The binder covered a patch of a bacterial CoA-binding domain-containing protein where several loops meet neighbouring helices. This surface mixes arginines and a lysine with exposed prolines and aliphatic side chains. The binder, a miniprotein of 63 residues, lay against it with a long N-terminal loop and the second of its two helices. All structures were modelled, and every binding outcome came from a computed assessment of the interface, not from measurement.

Target sequence: MMEQVLRSMRTIAVVGASDRPDRPSHGVATYLQRAGFRVFAVNPKLSGELFGNPVYAALEDIPEPIDVVDVFRRPEDVPPVVESAIAVRAKAVWLQLGITNANAEARARDAGLSVVANRCLKVEHARLP

Starting binder sequence: RVYIDFAELPLPEEESSEEIEEYLRDLERLIAEAKASGDPDDLDAEHEYKAYYNYYKEALESR

In silico complex, binder last:
Amino acid sequence: MMEQVLRSMRTIAVVGASDRPDRPSHGVATYLQRAGFRVFAVNPKLSGELFGNPVYAALEDIPEPIDVVDVFRRPEDVPPVVESAIAVRAKAVWLQLGITNANAEARARDAGLSVVANRCLKVEHARLP
Amino acid sequence: RVYIDFAELPLPEEESSEEIEEYLRDLERLIAEAKASGDPDDLDAEHEYKAYYNYYKEALESR
Repeated sequence: MMEQVLRSMRTIAVVGASDRPDRPSHGVATYLQRAGFRVFAVNPKLSGELFGNPVYAALEDIPEPIDVVDVFRRPEDVPPVVESAIAVRAKAVWLQLGITNANAEARARDAGLSVVANRCLKVEHARLP
Repeated sequence: RVYIDFAELPLPEEESSEEIEEYLRDLERLIAEAKASGDPDDLDAEHEYKAYYNYYKEALESR
């Protein structure tokens, strides 16, 4: 499941994206852009452009299908992100290092999404043979 | 301010124990700065840095 997500993904929405270069969320998004993925920053507190695309305030605002919703939010803030991912028919939800929420993960799986939690998308992509 | 390039950060298995210890020290400083700032965005940064700290610490301790 994780390997299939990594090998099939092309479009990635980074929820909780940062414009500060010293943040893991910014570094992971930068890596993914450099690796050739289409990266969309989602953060209602930001504007302008990041990673080659406009910044979006909400996942629903992105004008194309999303393969992976890459989540940099506190565990307690995960549930509304999962609901948005379901609503836009994303293929997978990826909760970054230190982020788990059992109920939200179950909710996403029950809706048919692939779920990875407490792993770094950059690390797992870099490890692929 | 301590700077870590998270886009280029090597995998733990690619680093010596001494290099991991340096990353842990840098992360401790970043955590302390985020905690002390009182900025809500820096409190989110504190969570991210702690996740990386625990990740590298576990890798070091498994050796």

Each design was made from, and compared with, the best one so far, called the working design. Replacements always refer to the binder.

Design 1 carried F6->E/Y55->I. In the binder's loop, F6 had rested on target D22, R23 and P24, while Y55 in helix 2 had touched target L97 and hydrogen-bonded to R127. Predicted binding was far weaker, and the starting sequence was kept. No reliable bound arrangement emerged. Losing two aromatic rings and placing a carboxylate near target D22 could both have hurt, but the effects could not be separated.

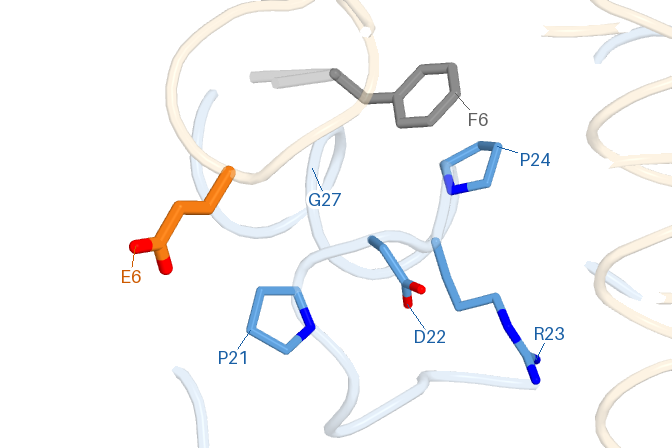
F6->E laid onto the earlier pose near target D22, R23 and P24, with the old side chain gray, the new one orange and target residues blue. Throughout, dashed lines are the polar contacts of just the one model drawn; only those that persist from model to model count as bonds in the text.

Design 2 combined L11->P/E19->Q. Loop residue L11 had touched target V123, whereas E19 in helix 1 had no lasting contact. The calculation favored the pair, and this became the working design. P11 still met target V123. Elsewhere, the backbone of binder F6 gained a hydrogen bond to target K122 and binder L43 reached target R74, although binder D41 lost its backbone bond to target R23. Proline may have stiffened the loop in a suitable shape, but it was not tested alone.

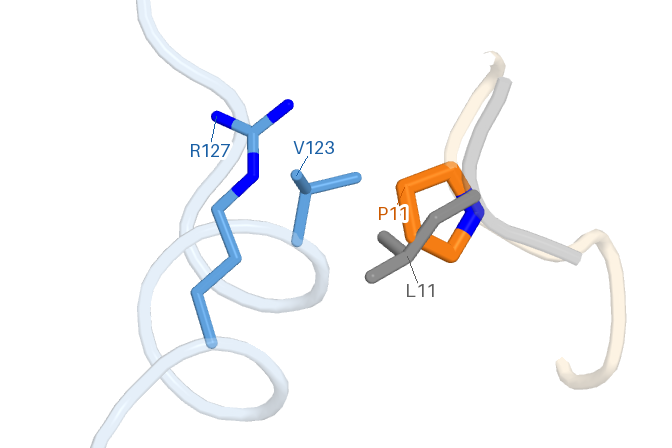
L11->P beside target V123 and R127.

Design 3 introduced E48->D/Y55->W in helix 2. E48 had formed a salt bridge with target R23, touched P24 and F72, and hydrogen-bonded to the side chain and backbone of S25; Y55 had lain on target L97. Predicted binding was essentially unchanged, and neither replacement was kept. The shorter D48 touched only target P24, while W55 reached both L97 and V123, and binder D42 and D44 gained salt bridges. Gains and losses may have cancelled.

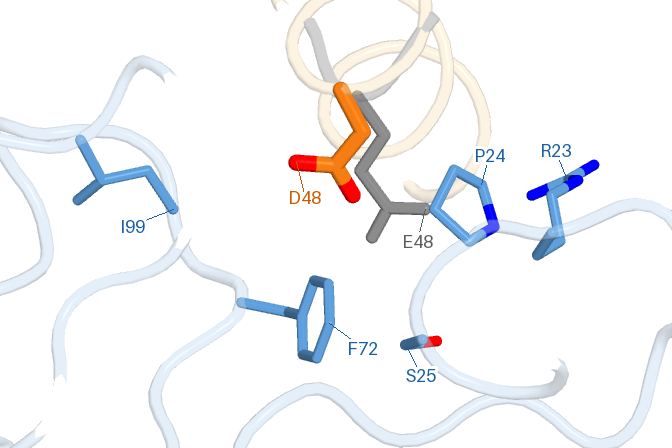
E48->D among target R23, P24, S25 and F72.

Design 4 altered the loop with Y3->A/F6->L. Y3 had no persistent partner, while F6 had covered target D22, R23 and P24. The pair was strongly disfavored by the calculation and was dropped. L6 no longer reached target P24, binder A7 left target T30, and binder E8 lost its salt bridge to target R34. Leucine probably seated the loop less well than a flat ring, though a structural role for Y3 could not be excluded.

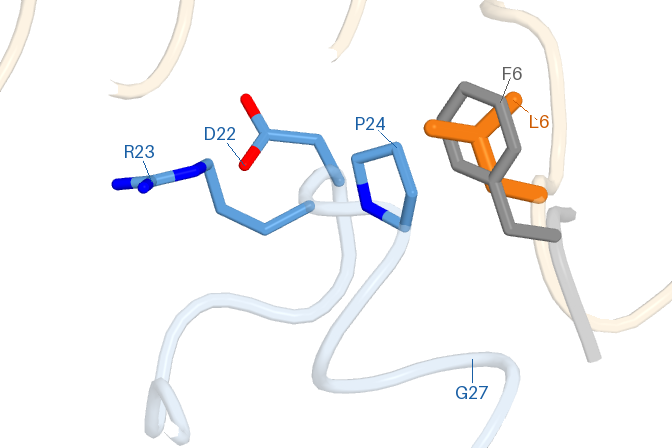
F6->L next to target D22, R23, P24 and G27.

Design 5 contained F6->Y/E48->H, replacing the ring over target D22, R23 and P24 and the carboxylate bonded to target R23 and S25. It was predicted to destabilize the complex greatly and was set aside. Y6 touched target G27 in place of D22. H48 lay against target P24, F72 and I99 without any of glutamate's polar bonds. Their loss was a plausible cause, although the added hydroxyl at position 6 may also have mattered.

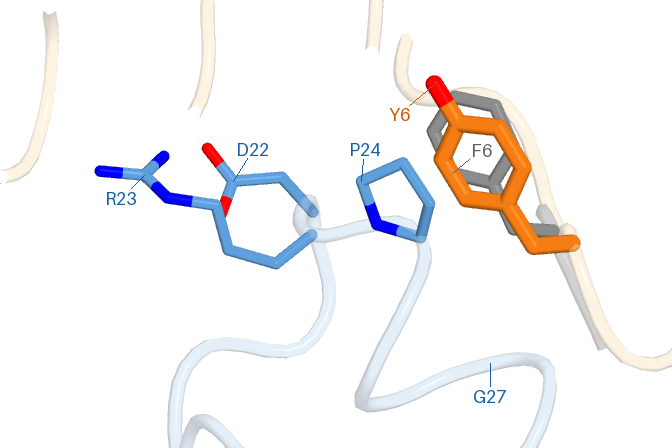
F6->Y with target D22, R23, P24 and G27.

Design 6 made the single replacement Y49->E. This helix 2 tyrosine had hydrogen-bonded to the backbone of target D22 and leaned on R23 and P24. Predicted binding fell sharply, so Y49 stayed. E49 retained only the contact with target P24, and the neighbouring binder E48 lost its bonds to target R23 and S25. The tyrosine therefore seemed both to hold this target loop and to help position its neighbour.

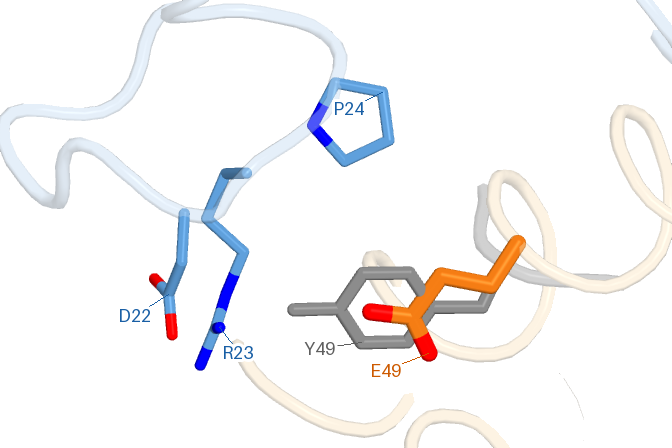
Y49->E facing target D22, R23 and P24.

Design 7 carried E61->D, near the end of helix 2, where the glutamate had not engaged the target. The calculation was indifferent, and E61 was retained. Aspartate made no regular contact either, consistent with a conservative change outside the interface.

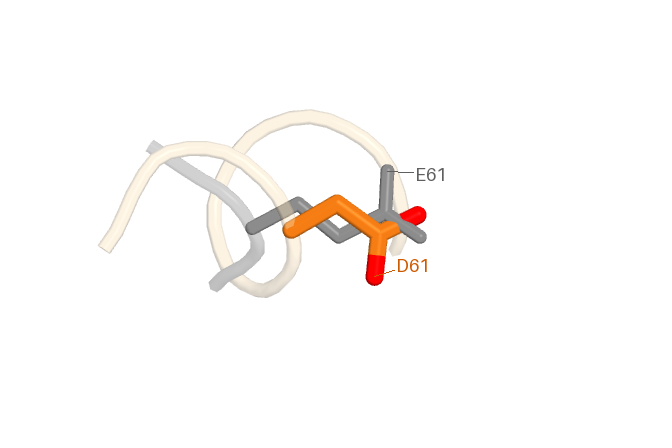
E61->D, with no target residue near enough to draw.

Design 8 combined Y52->V/Y55->F in helix 2. Both tyrosines had touched target L97, and Y52 had also met P24. The pair was predicted to stabilize the complex and entered the working design. V52 kept only target P24, while F55 spanned L97 and V123. Binder P11 gained target A126 and R127, although binder L43 and H47 drew away from target R74. Smaller, less polar side chains may have let the binder settle onto this hydrophobic patch, but neither replacement could be credited separately.

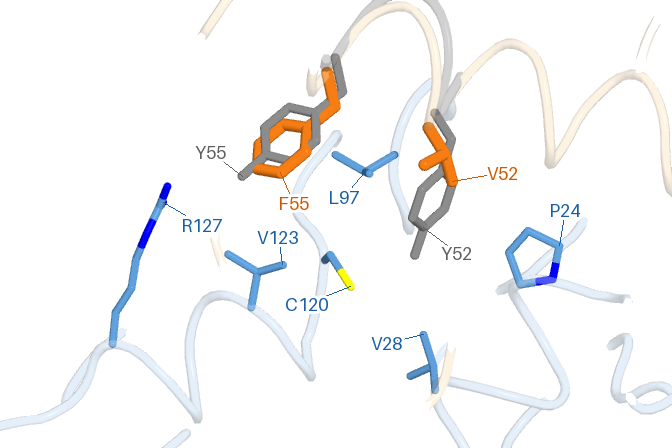
Y52->V/Y55->F near target P24, L97, V123 and R127.

Design 9 introduced D44->E/A45->K early in helix 2. D44 had paired with target R74, and A45 had sat against target R23. The calculation strongly disfavored the change, which was discarded. The binder could not be placed with confidence. A long, positive lysine would plausibly crowd and repel target R23, and the longer acid might also have fitted R74 poorly.

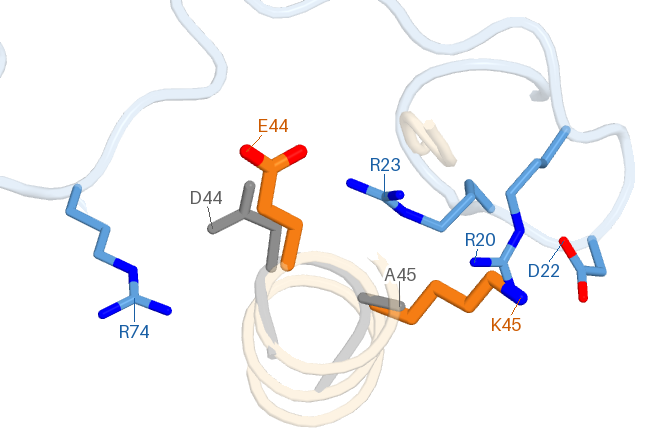
D44->E/A45->K laid onto the earlier pose near target R20, D22, R23 and R74.

Design 10 carried E48->K, at the glutamate that had bonded to target R23 and S25 and touched P24. Predicted binding was much weaker, and E48 was kept. The model gave no dependable pose from which to read contacts. Reversing the charge probably turned attraction to target R23 into repulsion, while removing the hydrogen-bond acceptor for S25.

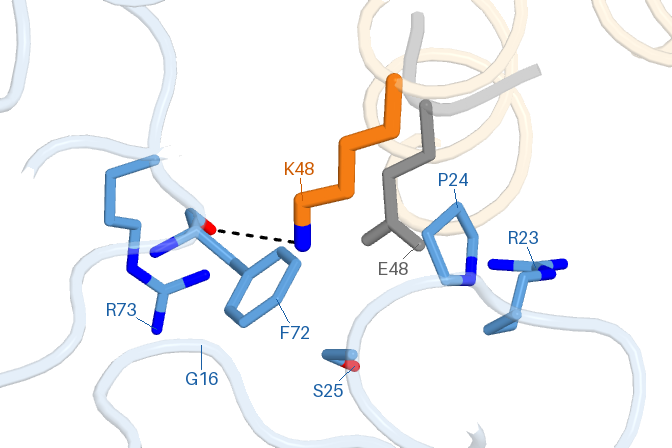
E48->K with target R23, P24, S25, F72 and R73.

Design 11 tested F6->V, where the ring had covered target D22, R23 and P24 and the backbone had bonded to K122. It was predicted to destabilize the complex and was not adopted. V6 held no consistent contact, the binder shifted, and its A7 moved from target G27 and T30 to D22. Valine was apparently too short to anchor the loop in its former place.

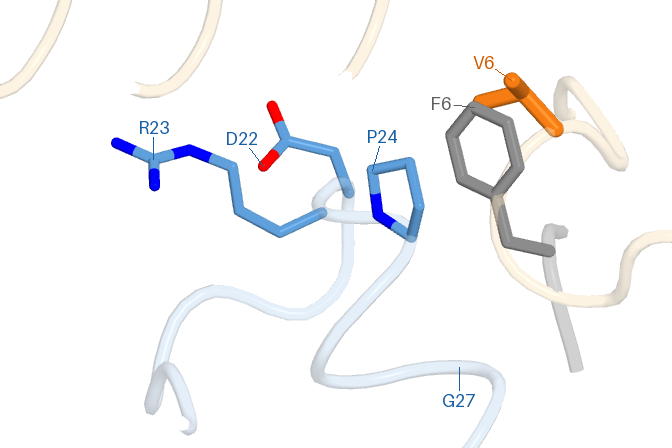
F6->V alongside target D22, R23, P24 and G27.

Design 12 made the replacement Y3->F at a loop position with no stable target partner. Predicted binding stayed about level, and the working design stood. F3 likewise found no partner, suggesting that the hydroxyl mattered little.

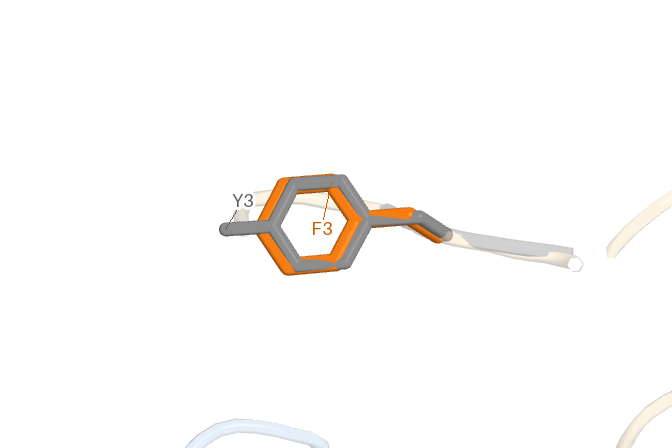
Y3->F, with no target residue within drawing distance.

Design 13 carried H47->F in helix 2. The histidine had touched target P75 and bonded to the backbone of G98 in the starting complex, but had no lasting contact in the working design. Predicted binding was stronger, and F47 was carried forward. The new ring packed against target P75 and I99, and the backbone of binder L43 gained a hydrogen bond to target R74. A nonpolar ring probably suited the proline and isoleucine better than the polar imidazole had.

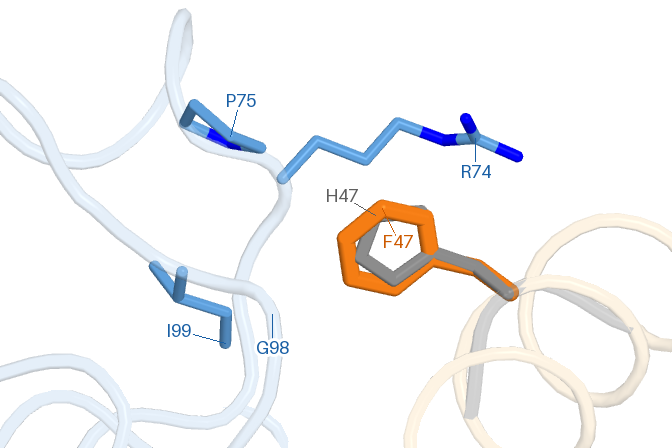
H47->F among target R74, P75, G98 and I99.

Design 14 paired V2->P/L9->V in the loop. V2 had no regular contact, and L9 had bonded through its backbone to target K122. The result was neutral in the calculation, and neither replacement was retained. P2 stayed unengaged and V9 preserved the bond, as might be expected for a main-chain interaction.

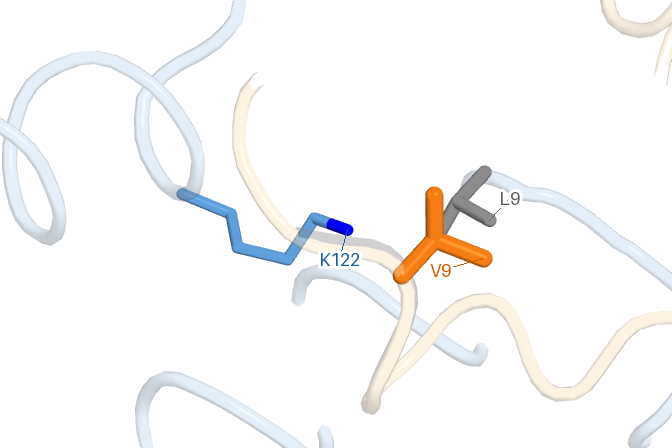
L9->V beside target K122.

Design 15 introduced A51->V, where the helix 2 alanine had rested on target L97. It was predicted to destabilize the complex severely, so alanine remained. V51 touched both target L97 and G98, but binder F47 lost target P75. The branched side chain may have wedged the helix away from a close fit, in which case its extra contact reflected crowding.

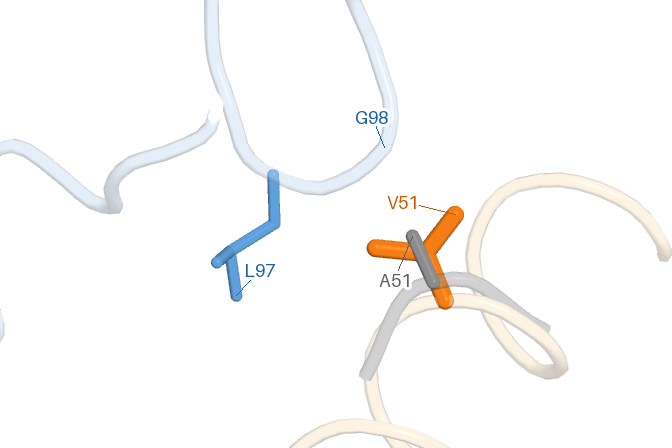
A51->V against target L97 and G98.

Design 16 carried L9->Y, at the loop residue whose backbone had bonded to target K122. Predicted binding was far weaker, and the replacement was rejected. The bond survived, and only the packing of binder E48 on target S25 was lost. These contacts did not explain so large an effect.

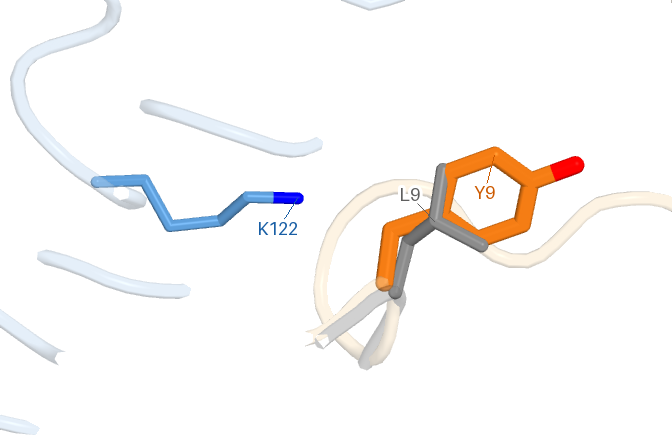
L9->Y beside target K122.

Design 17 combined L9->V/L43->K. Both leucines had made backbone hydrogen bonds, L9 from the loop to target K122 and L43 from helix 2 to target R74. The calculation showed no clear preference, leaving the working design as it was. Both bonds persisted, probably because neither required a leucine side chain.

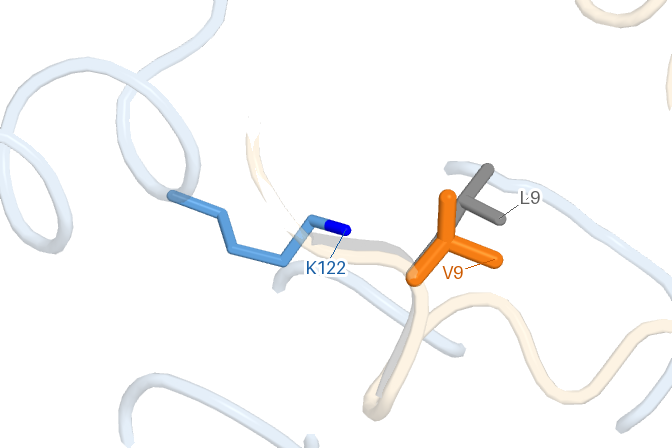
L9->V in design 17, shown with target K122.

Design 18 contained D39->G/L43->K. D39, in the loop before helix 2, had no sustained target contact, while the L43 backbone had bonded to target R74. Predicted binding was again similar, and the pair was not taken up. G39 gained no partner and K43 kept the bond. The lysine side chain may have been tolerated because it could point away from the arginine.

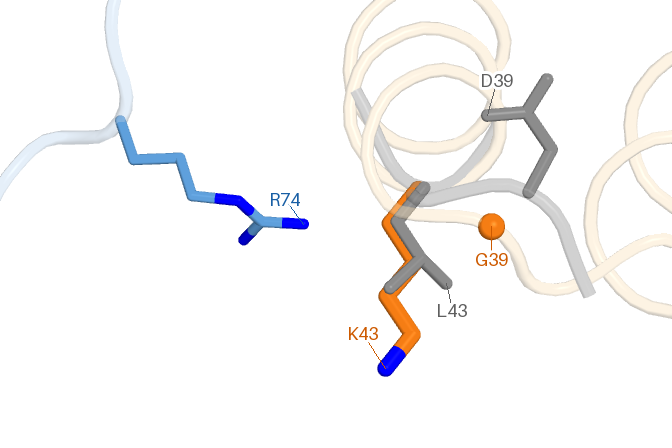
D39->G/L43->K with target R74.

Design 19 made the replacement S62->A at the tip of helix 2, where serine had lain clear of the target. The predicted stability of the complex hardly changed, and S62 was kept. Alanine also stayed outside the interface, which likely accounted for the result.

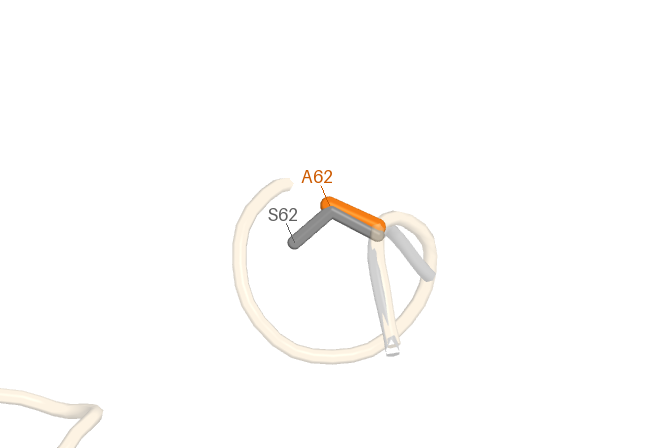
S62->A, with no target residue close enough to show.

The best overall was design 13, which carried L11->P/E19->Q/H47->F/Y52->V/Y55->F. Its predicted binding was far stronger than that of the starting binder, and its interface was modelled with confidence.

Final binder sequence: RVYIDFAELPPPEEESSEQIEEYLRDLERLIAEAKASGDPDDLDAEFEYKAVYNFYKEALESR

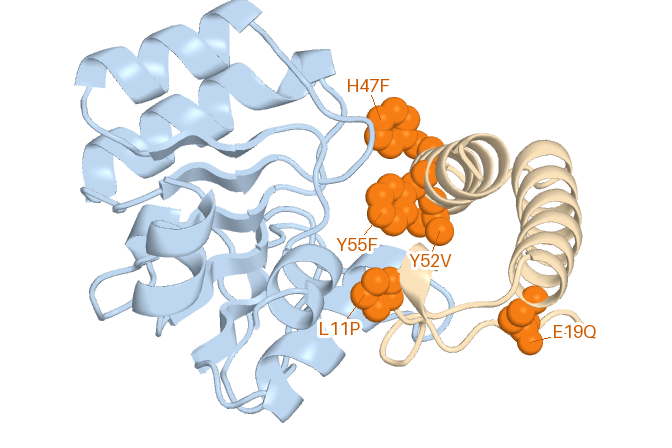
The whole final complex, with the target pale blue, the binder pale orange and the side chains that differ from the start as orange spheres.

Taken together, the predictions favored a binder that enclosed the target segment from D22 to S25 with three side chains: phenylalanine at position 6, glutamate at 48 and tyrosine at 49. The rings supplied packing around target P24, while the glutamate paired with R23 and accepted hydrogen bonds from S25. Aspartate at 48 was tolerated in the one design that also carried W55. Around this centre, binder E8, E13, D41, D42 and D44 met target arginines in the model, though none was varied alone. The calculation also favored nonpolar contact along helix 2, with phenylalanine at 47 against target P75 and I99, a small alanine at 51 against L97, and the V52 and F55 pair across P24, L97 and V123. In the loop, it favored proline at 11, tested only together with Q19, on the target helix bearing V123 and R127.

The predictions argued against valine at binder position 6 or 51, lysine at 48, glutamate at 49 and tyrosine at 9. They also disfavored every paired replacement that removed F6, and the combination of glutamate at 44 with lysine at 45. Conservative changes near the binder's ends, valine at 9 and lysine at 43 appeared to be tolerated, but brought no predicted gain.